The target is a TetR-like C-terminal domain-containing protein from Streptomyces.

Target sequence: MPARPRSTAAGAPRPDCSSKPSPTPSPASATPPPQPRTGSLRTDLVRLLGAFADALDRPHGRALRPLLAQRARHPELYAEVYRRVVLPHKEILLGVLGAAVERGEAGPGALGVRTAATAPRLVIAAHMEQGTVPRDEVEALVDEVLMPLFTAGGGGNVPGPEERSTMGA

Starting minibinder: SPTVRLFLLLYQLAARDSGGDPDEKQEALEFAVYIMRHFLRDRGASEEVIEAEIEALREAVRQ

Modelled complex:
């Protein structure tokens, strides 16, 4: 079992001070970590989605659920929060998947918009049901759902089996 | 201002489980300010208007 004293609570220092002394916008609390680049799709996914799960426990992530529940009342606010909290993680995810495709570890279909979006959606759904998403749940989502999805051969959102030579010709 | 009321709501939603922790409340405020700035800028507000609205939000939170 891995040792994990990884309570990454808000006690971690924020090294850039740009949010206070300067008008420069600081997206630090809304910004995902740098793209993980371990050379392993599984490890990169666990790190990225673990960081995303931790972000959902921060104030910016805590606002997302009640805004979604009342989205019809404040659709523009929900859309803006989604764009600033969820989409940046999705952009980093596309980088992780792109590197894995380049290494031959993932199929090119993993880069399909709907396919890639499955990862953050599963984490959000688990968080809405349980309030937090512990590391072992992130690992289970990665191992049981996302790795099979992203490593499937063939053309992702392309419906033609001919591309995979399933006809035996 | 209706915009200030909207982003005060966002602040309250973001701060709701902080347990009175001033660092988490400040984080929630900076998040609301960050979103408000982009919201207003995307809708064509001048930088002068944006900063005035943000100051009004900060004042409302201090009360």
């Amino acid at each position: 079992m891995p040792a994990r004293p990884r309570s990454t609570a808000a006690g971690a220092p924020r090294p850039d001070c740009s949010s206070k002394p300067s008008p420069t916008p600081s997206p630090a609390s809304a910004t995902p970590p740098p793209q993980p680049r371990t050379g392993s799709l599984r490890t990169d996914l666990v790190r990225l989605l673990g960081a995303f799960a931790d972000a959902l426990d921060r104030p910016h992530g805590r606002a997302l659920r009640p805004l979604l529940a009342q989205r019809a009342r404040h659709p523009e606010l929900y859309a803006e929060v989604y764009r600033r909290v969820v989409l940046p993680h999705k952009e980093i995810l596309l980088g992780v998947l792109g590197a894995a495709v380049e290494r031959g570890e993932a199929g090119p279909g993993a880069l399909g918009v709907r396919t890639a979006a499955t990862a953050p959606r599963l984490v959000i759904a688990a968080h809405m049901e349980q309030g937090t998403v512990p590391r072992d749940e992130v690992e289970a989502l990665v191992d049981e759902v996302l790795m099979p999805l992203f490593t499937a051969g063939g053309g992702g959102n392309v419906p033609g089996p001919e591309e995979r030579s399933t006809m035996g010709a | 201002s209706p915009t200030v009321r909207l982003f005060l709501l966002l602040y309250q939603l973001a701060a709701r489980d902080s347990g009175g922790d001033p660092d988490e409340k400040q984080e929630a405020l900076e998040f609301a300010v960050y979103i408000m700035r982009h919201f207003l800028r995307d809708r064509g507000a001048s930088e002068e208007v944006i900063e005035a609205e943000i100051e009004a939000l900060r004042e409302a939170v201090r009360q």

All structures and effects on binding are computed predictions, with no experimental measurement behind them.

## Step 1: F7L/L13D

In the binder's first helix, F7 rests on target L77, and L13 on target A63, P66 and L67. With both mutations, predicted affinity is far lower. No reliable pose emerges. A charged aspartate facing that nonpolar patch is a likely cause, though F7L may contribute.

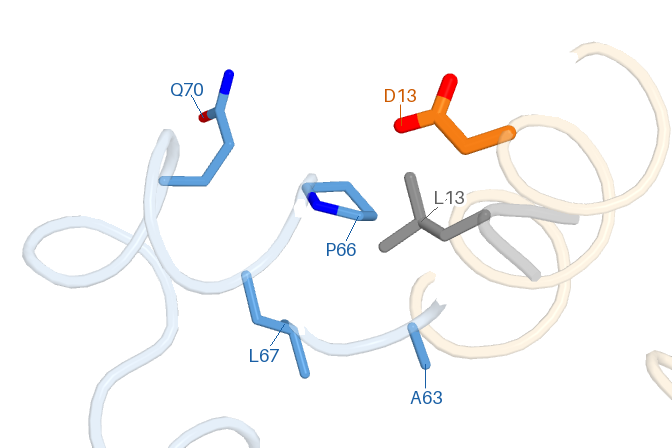
L13D near target A63, P66, L67 and Q70, with the old side chain gray, the new one orange and target residues blue. Dashes in these pictures mark polar contacts in a single prediction; a bond that most other predictions lack is treated as absent in the text.

## Step 2: Y34I

Binder Y34, in the second helix, lies against target P27 and R84. The isoleucine variant is predicted to bind worse. It only grazes R84, suggesting that the ring's reach and flat face matter.

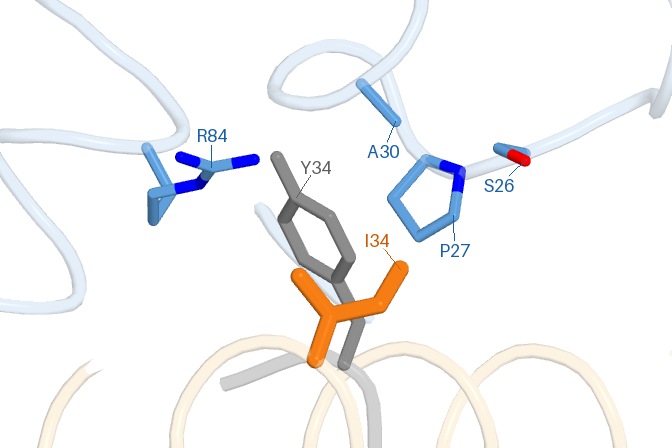
Y34I with target S26, P27, A30 and R84.

## Step 3: Q26A

Binder Q26, also in the second helix, has no lasting contact with the target. Alanine is predicted to be tolerated, with essentially no change. It makes no steady contact either, and Q26 stays.

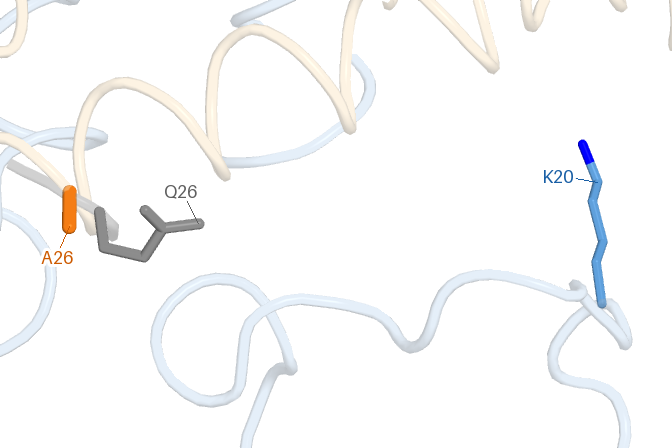
Q26A near target K20.

## Step 4: H38G

Binder H38 lies against target R84 and hydrogen-bonds to it. Glycine is predicted to strengthen binding and is carried forward. It hardly touches R84, so the contacts do not explain the gain; perhaps the histidine crowds the arginine.

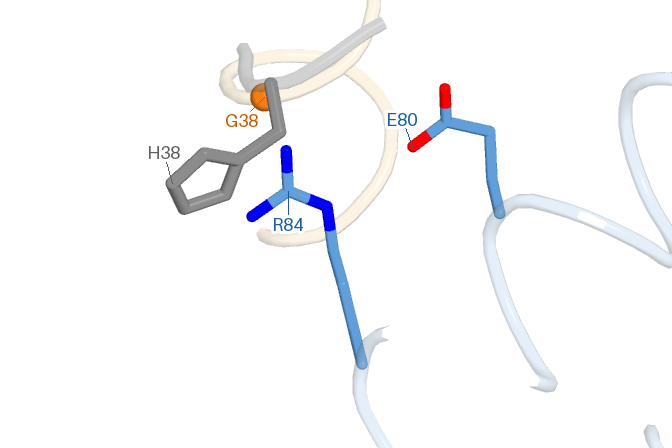
H38G beside target E80 and R84.

## Step 5: E27R

In the second helix, binder E27 forms a salt bridge with target R58 and touches P59. The charge reversal ranks far lower than the best design so far. Arginine still meets P59, but the bridge is gone, and binder A14 loses its own contact with P59. Positive charge probably sits badly near R58.

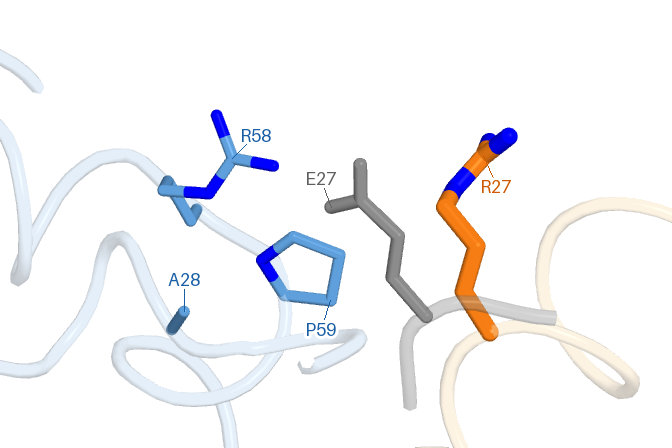
E27R with target A28, R58 and P59.

## Step 6: A28W/F31S

Binder A28 just brushes target P59, while F31 nestles against target H60, V81 and V85. The pair is predicted to be severely damaging. The binder finds no dependable pose. Serine may leave the nonpolar site empty, or tryptophan may be too bulky near P59; the effects cannot be separated.

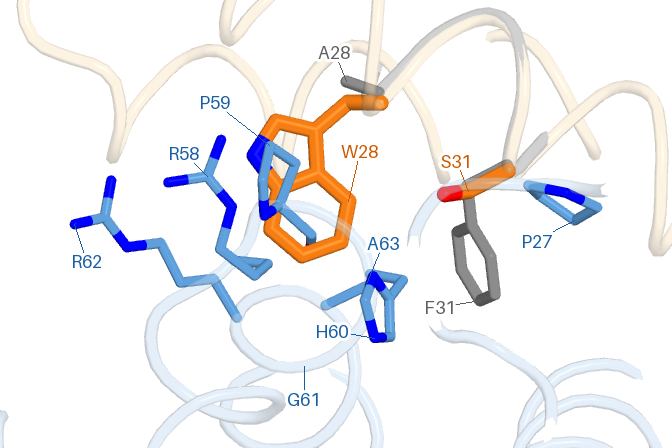
A28W/F31S laid onto the earlier design's pose, with target P27 and R58 through A63.

## Step 7: L6S/F31Y

Binder L6 covers target H74 and L77, and F31 meets target H60, V81 and V85. Predicted affinity is lower for this variant. Tyrosine keeps the phenylalanine's partners, whereas serine retains only a faint contact with L77. Lost packing at position 6 is a plausible cause, although the added hydroxyl at 31 could also cost something.

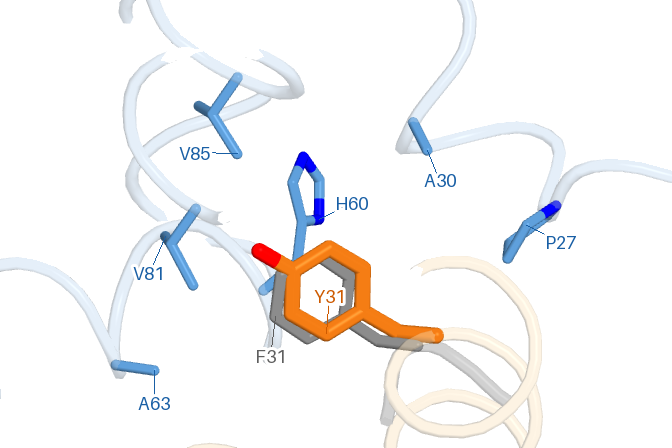
F31Y among target P27, A30, H60, A63, V81 and V85.

## Step 8: D17R

Binder D17, in the loop between the helices, leans on target R62. Predicted affinity is about the same with arginine. The new side chain scarcely reaches R62, and charge seems to matter little here. D17 is retained.

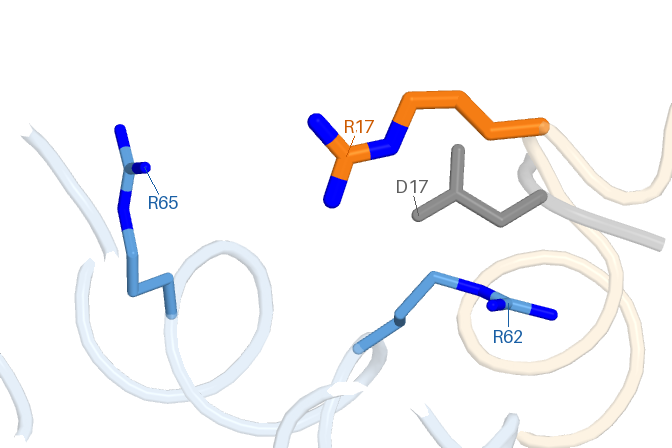
D17R near target R62 and R65.

## Step 9: I35W

In the second helix, binder I35 sits against target E80, V81 and R84. Tryptophan is predicted to weaken binding greatly. It trades E80 for H60 and V85, and binder L9 gains target L77, but binder F7, L10 and F31 lose target L77, V81 and V85, respectively. The large ring appears to displace its neighbors.

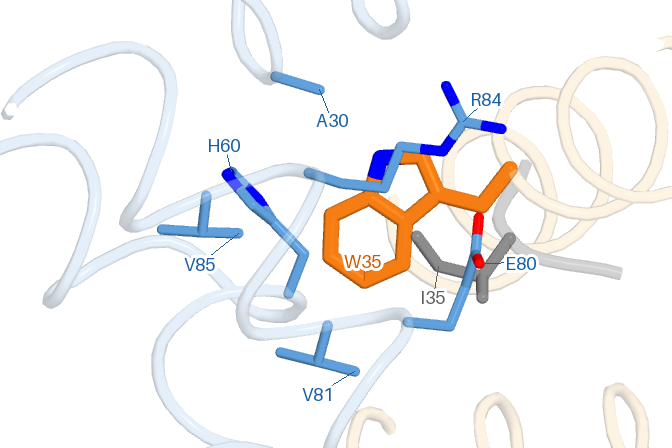
I35W with target A30, H60, E80, V81, R84 and V85.

## Step 10: A14I

Binder A14, at the end of the first helix, touches target P59. With isoleucine, the design is predicted to bind much worse. The side chain also reaches H60 and A63, and binder Y34 picks up target S26, but binder L13 comes off target P66. The space probably suits only a small residue.

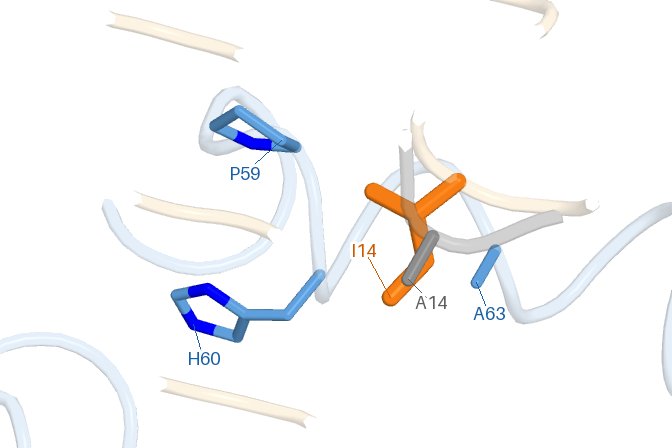
A14I against target P59, H60 and A63.

## Step 11: L9Y

In the first helix, binder L9 contacts target H74. Tyrosine is predicted to be advantageous and joins H38G in the best design so far. Its ring spans both H74 and L77, likely covering more of this surface without disturbing its neighbors.

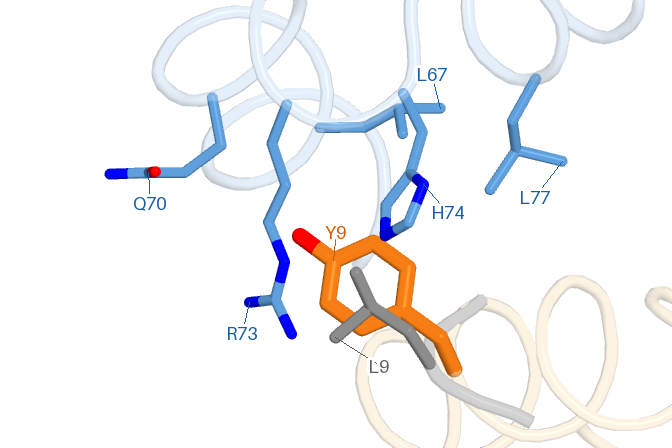
L9Y with target L67, Q70, R73, H74 and L77.

## Step 12: L10Y/L13Y

Binder L10 rests on target L77 and V81, and L13 on target A63, P66 and L67. The double tyrosine variant ranks much lower. Y10 adds A63 and L67, while Y13 gives up L67 and hydrogen-bonds to Q70. Binder Y9 and Y34 gain contacts, but binder I35 loses target V81, and hydrogen bonds vanish between binder S18 and target R62 and between the G38 backbone and target R84. The two rings together may overfill the interface.

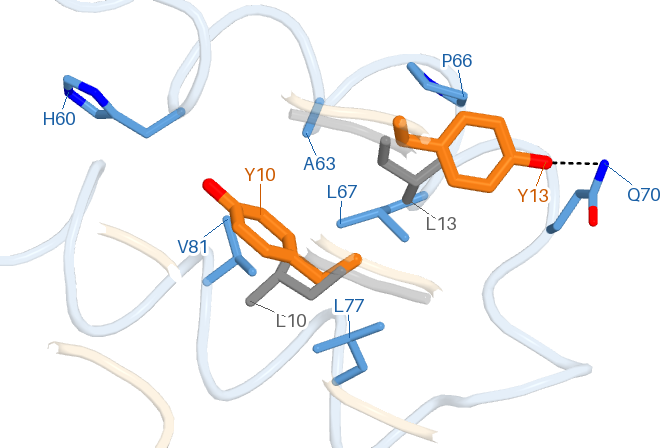
L10Y/L13Y with target H60, A63, P66, L67, Q70, L77 and V81.

## Step 13: I35E/F39K

Binder I35 meets target E80, V81 and R84, while F39 lies on E80 and shares a backbone hydrogen bond with it. Predicted affinity is much lower with the charged pair. E35 bridges to R84 and K39 to E80, but E35 also sits near the like-charged E80. The pose shifts, pulling binder F7 and L10 off target L77 and V81. The salt bridges apparently cannot replace the nonpolar packing.

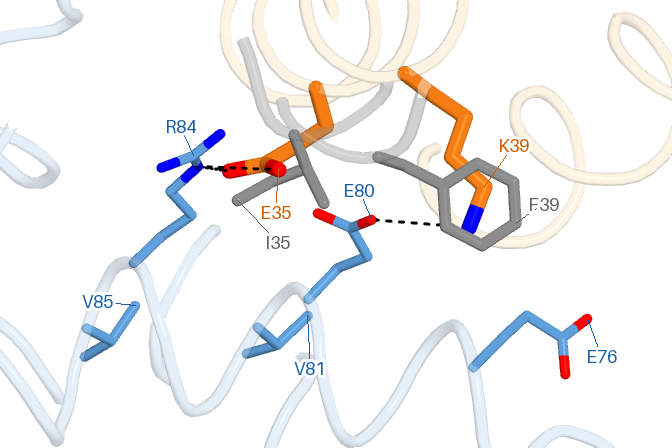
I35E/F39K with target E76, E80, V81, R84 and V85.

## Step 14: F31Q/R37D

In the best design so far, binder F31 contacts target A30, H60 and V85, and R37 skims target K20. These mutations are predicted to weaken binding sharply. Q31 touches P27 and H60 and hydrogen-bonds to S29 but leaves A30 and V85, while D37 merely brushes T24. Binder Y9 and L13 lose target L77 and A63. Removing the ring is the likelier cause, given how little R37 touches.

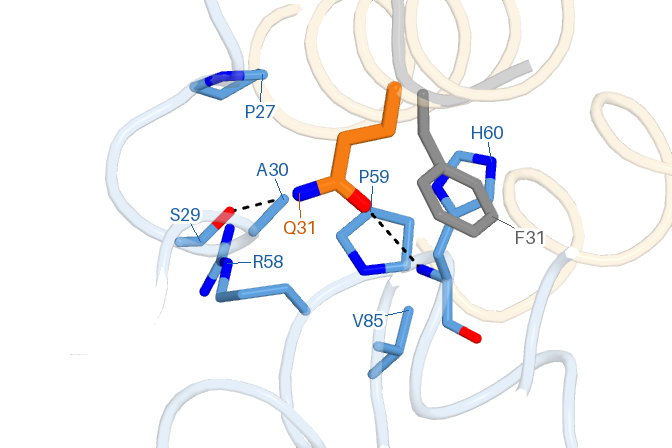
F31Q with target P27, S29, A30, R58, P59, H60 and V85.

## Step 15: E30D/D42R

Binder E30 forms a salt bridge with target K20. Binder D42 bridges to target R83 and R84 but lies near the like-charged E80. Predicted affinity is higher, and both mutations are kept.

D30 loses its bridge and only grazes P25. R42 pairs with E80 and lies along R83, despite the positive charge of R83 and R84. Binder Y34 gains target P27 and R84, while binder L10, F31 and G38 lose target V81, V85 and R84, respectively. Pairing with E80 may drive the gain, but neither mutation is tested alone.

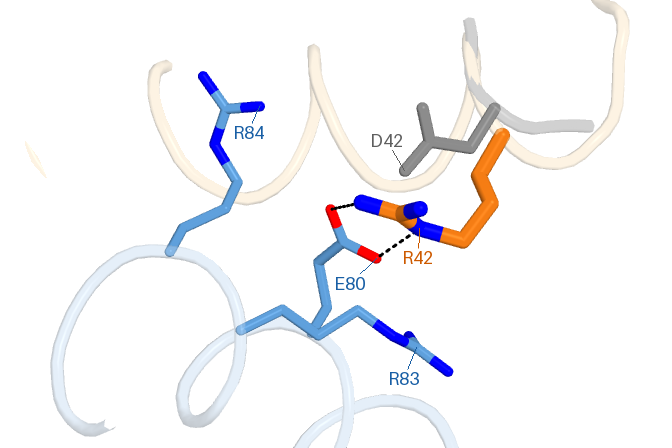
D42R with target E80, R83 and R84.

## Step 16: F31H/F39V

Binder F31 now touches target A30, H60 and V81, and F39 covers target E76 and E80, with a backbone hydrogen bond to E80. This variant is predicted to bind far worse. H31 contacts only P27 and H60, and V39 keeps just the packing on E80. Binder Y9, L13 and S18 lose target L77, L67 and R62, respectively. Either smaller side chain could be loosening the fit.

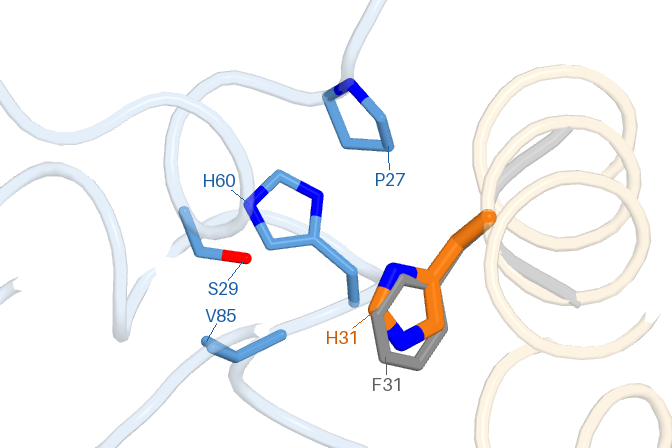
F31H with target P27, S29, H60 and V85, with the old binder laid onto the new pose.

## The final design

The best design overall comes from step 15 and carries L9Y/E30D/H38G/D42R. It is predicted to bind far better than the start, with a confidently modeled interface.

Final sequence: SPTVRLFLYLYQLAARDSGGDPDEKQEALDFAVYIMRGFLRRRGASEEVIEAEIEALREAVRQ

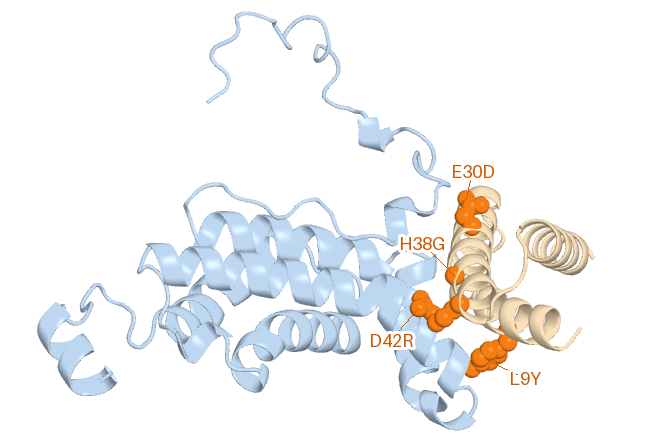
The final complex, with the target pale blue, the binder pale orange and side chains that differ from the start as orange spheres.

## What this target wants

The predictions favor closely fitted nonpolar side chains. On the binder's first helix, L6, F7, L10 and L13 cover target A63, P66, L67, H74 and L77. Tyrosine suits position 9, where it also hydrogen-bonds to target Q70 in the final model, and position 14 favors small alanine over isoleucine.

On the second helix, they favor phenylalanine at 31 against target A30, H60 and V81, tyrosine at 34 against P27 and R84, isoleucine at 35 against V81, and glycine over histidine at 38. F39 covers target E76 and E80. Every variant replacing F31 or F39 ranks lower, though each carries a second mutation.

Among charges, the models favor acidic E27 facing target R58, with binder E24 bridging to R58 and R62. Arginine at 42, tested only with E30D, pairs with target E80. Positions 17 and 26 appear permissive.

Avoid positive charge at 27, extra bulk at 14 or 35, tyrosines at both 10 and 13, and polar replacements in the nonpolar core. Here, added contacts often come with lower predicted affinity when neighboring residues lose theirs.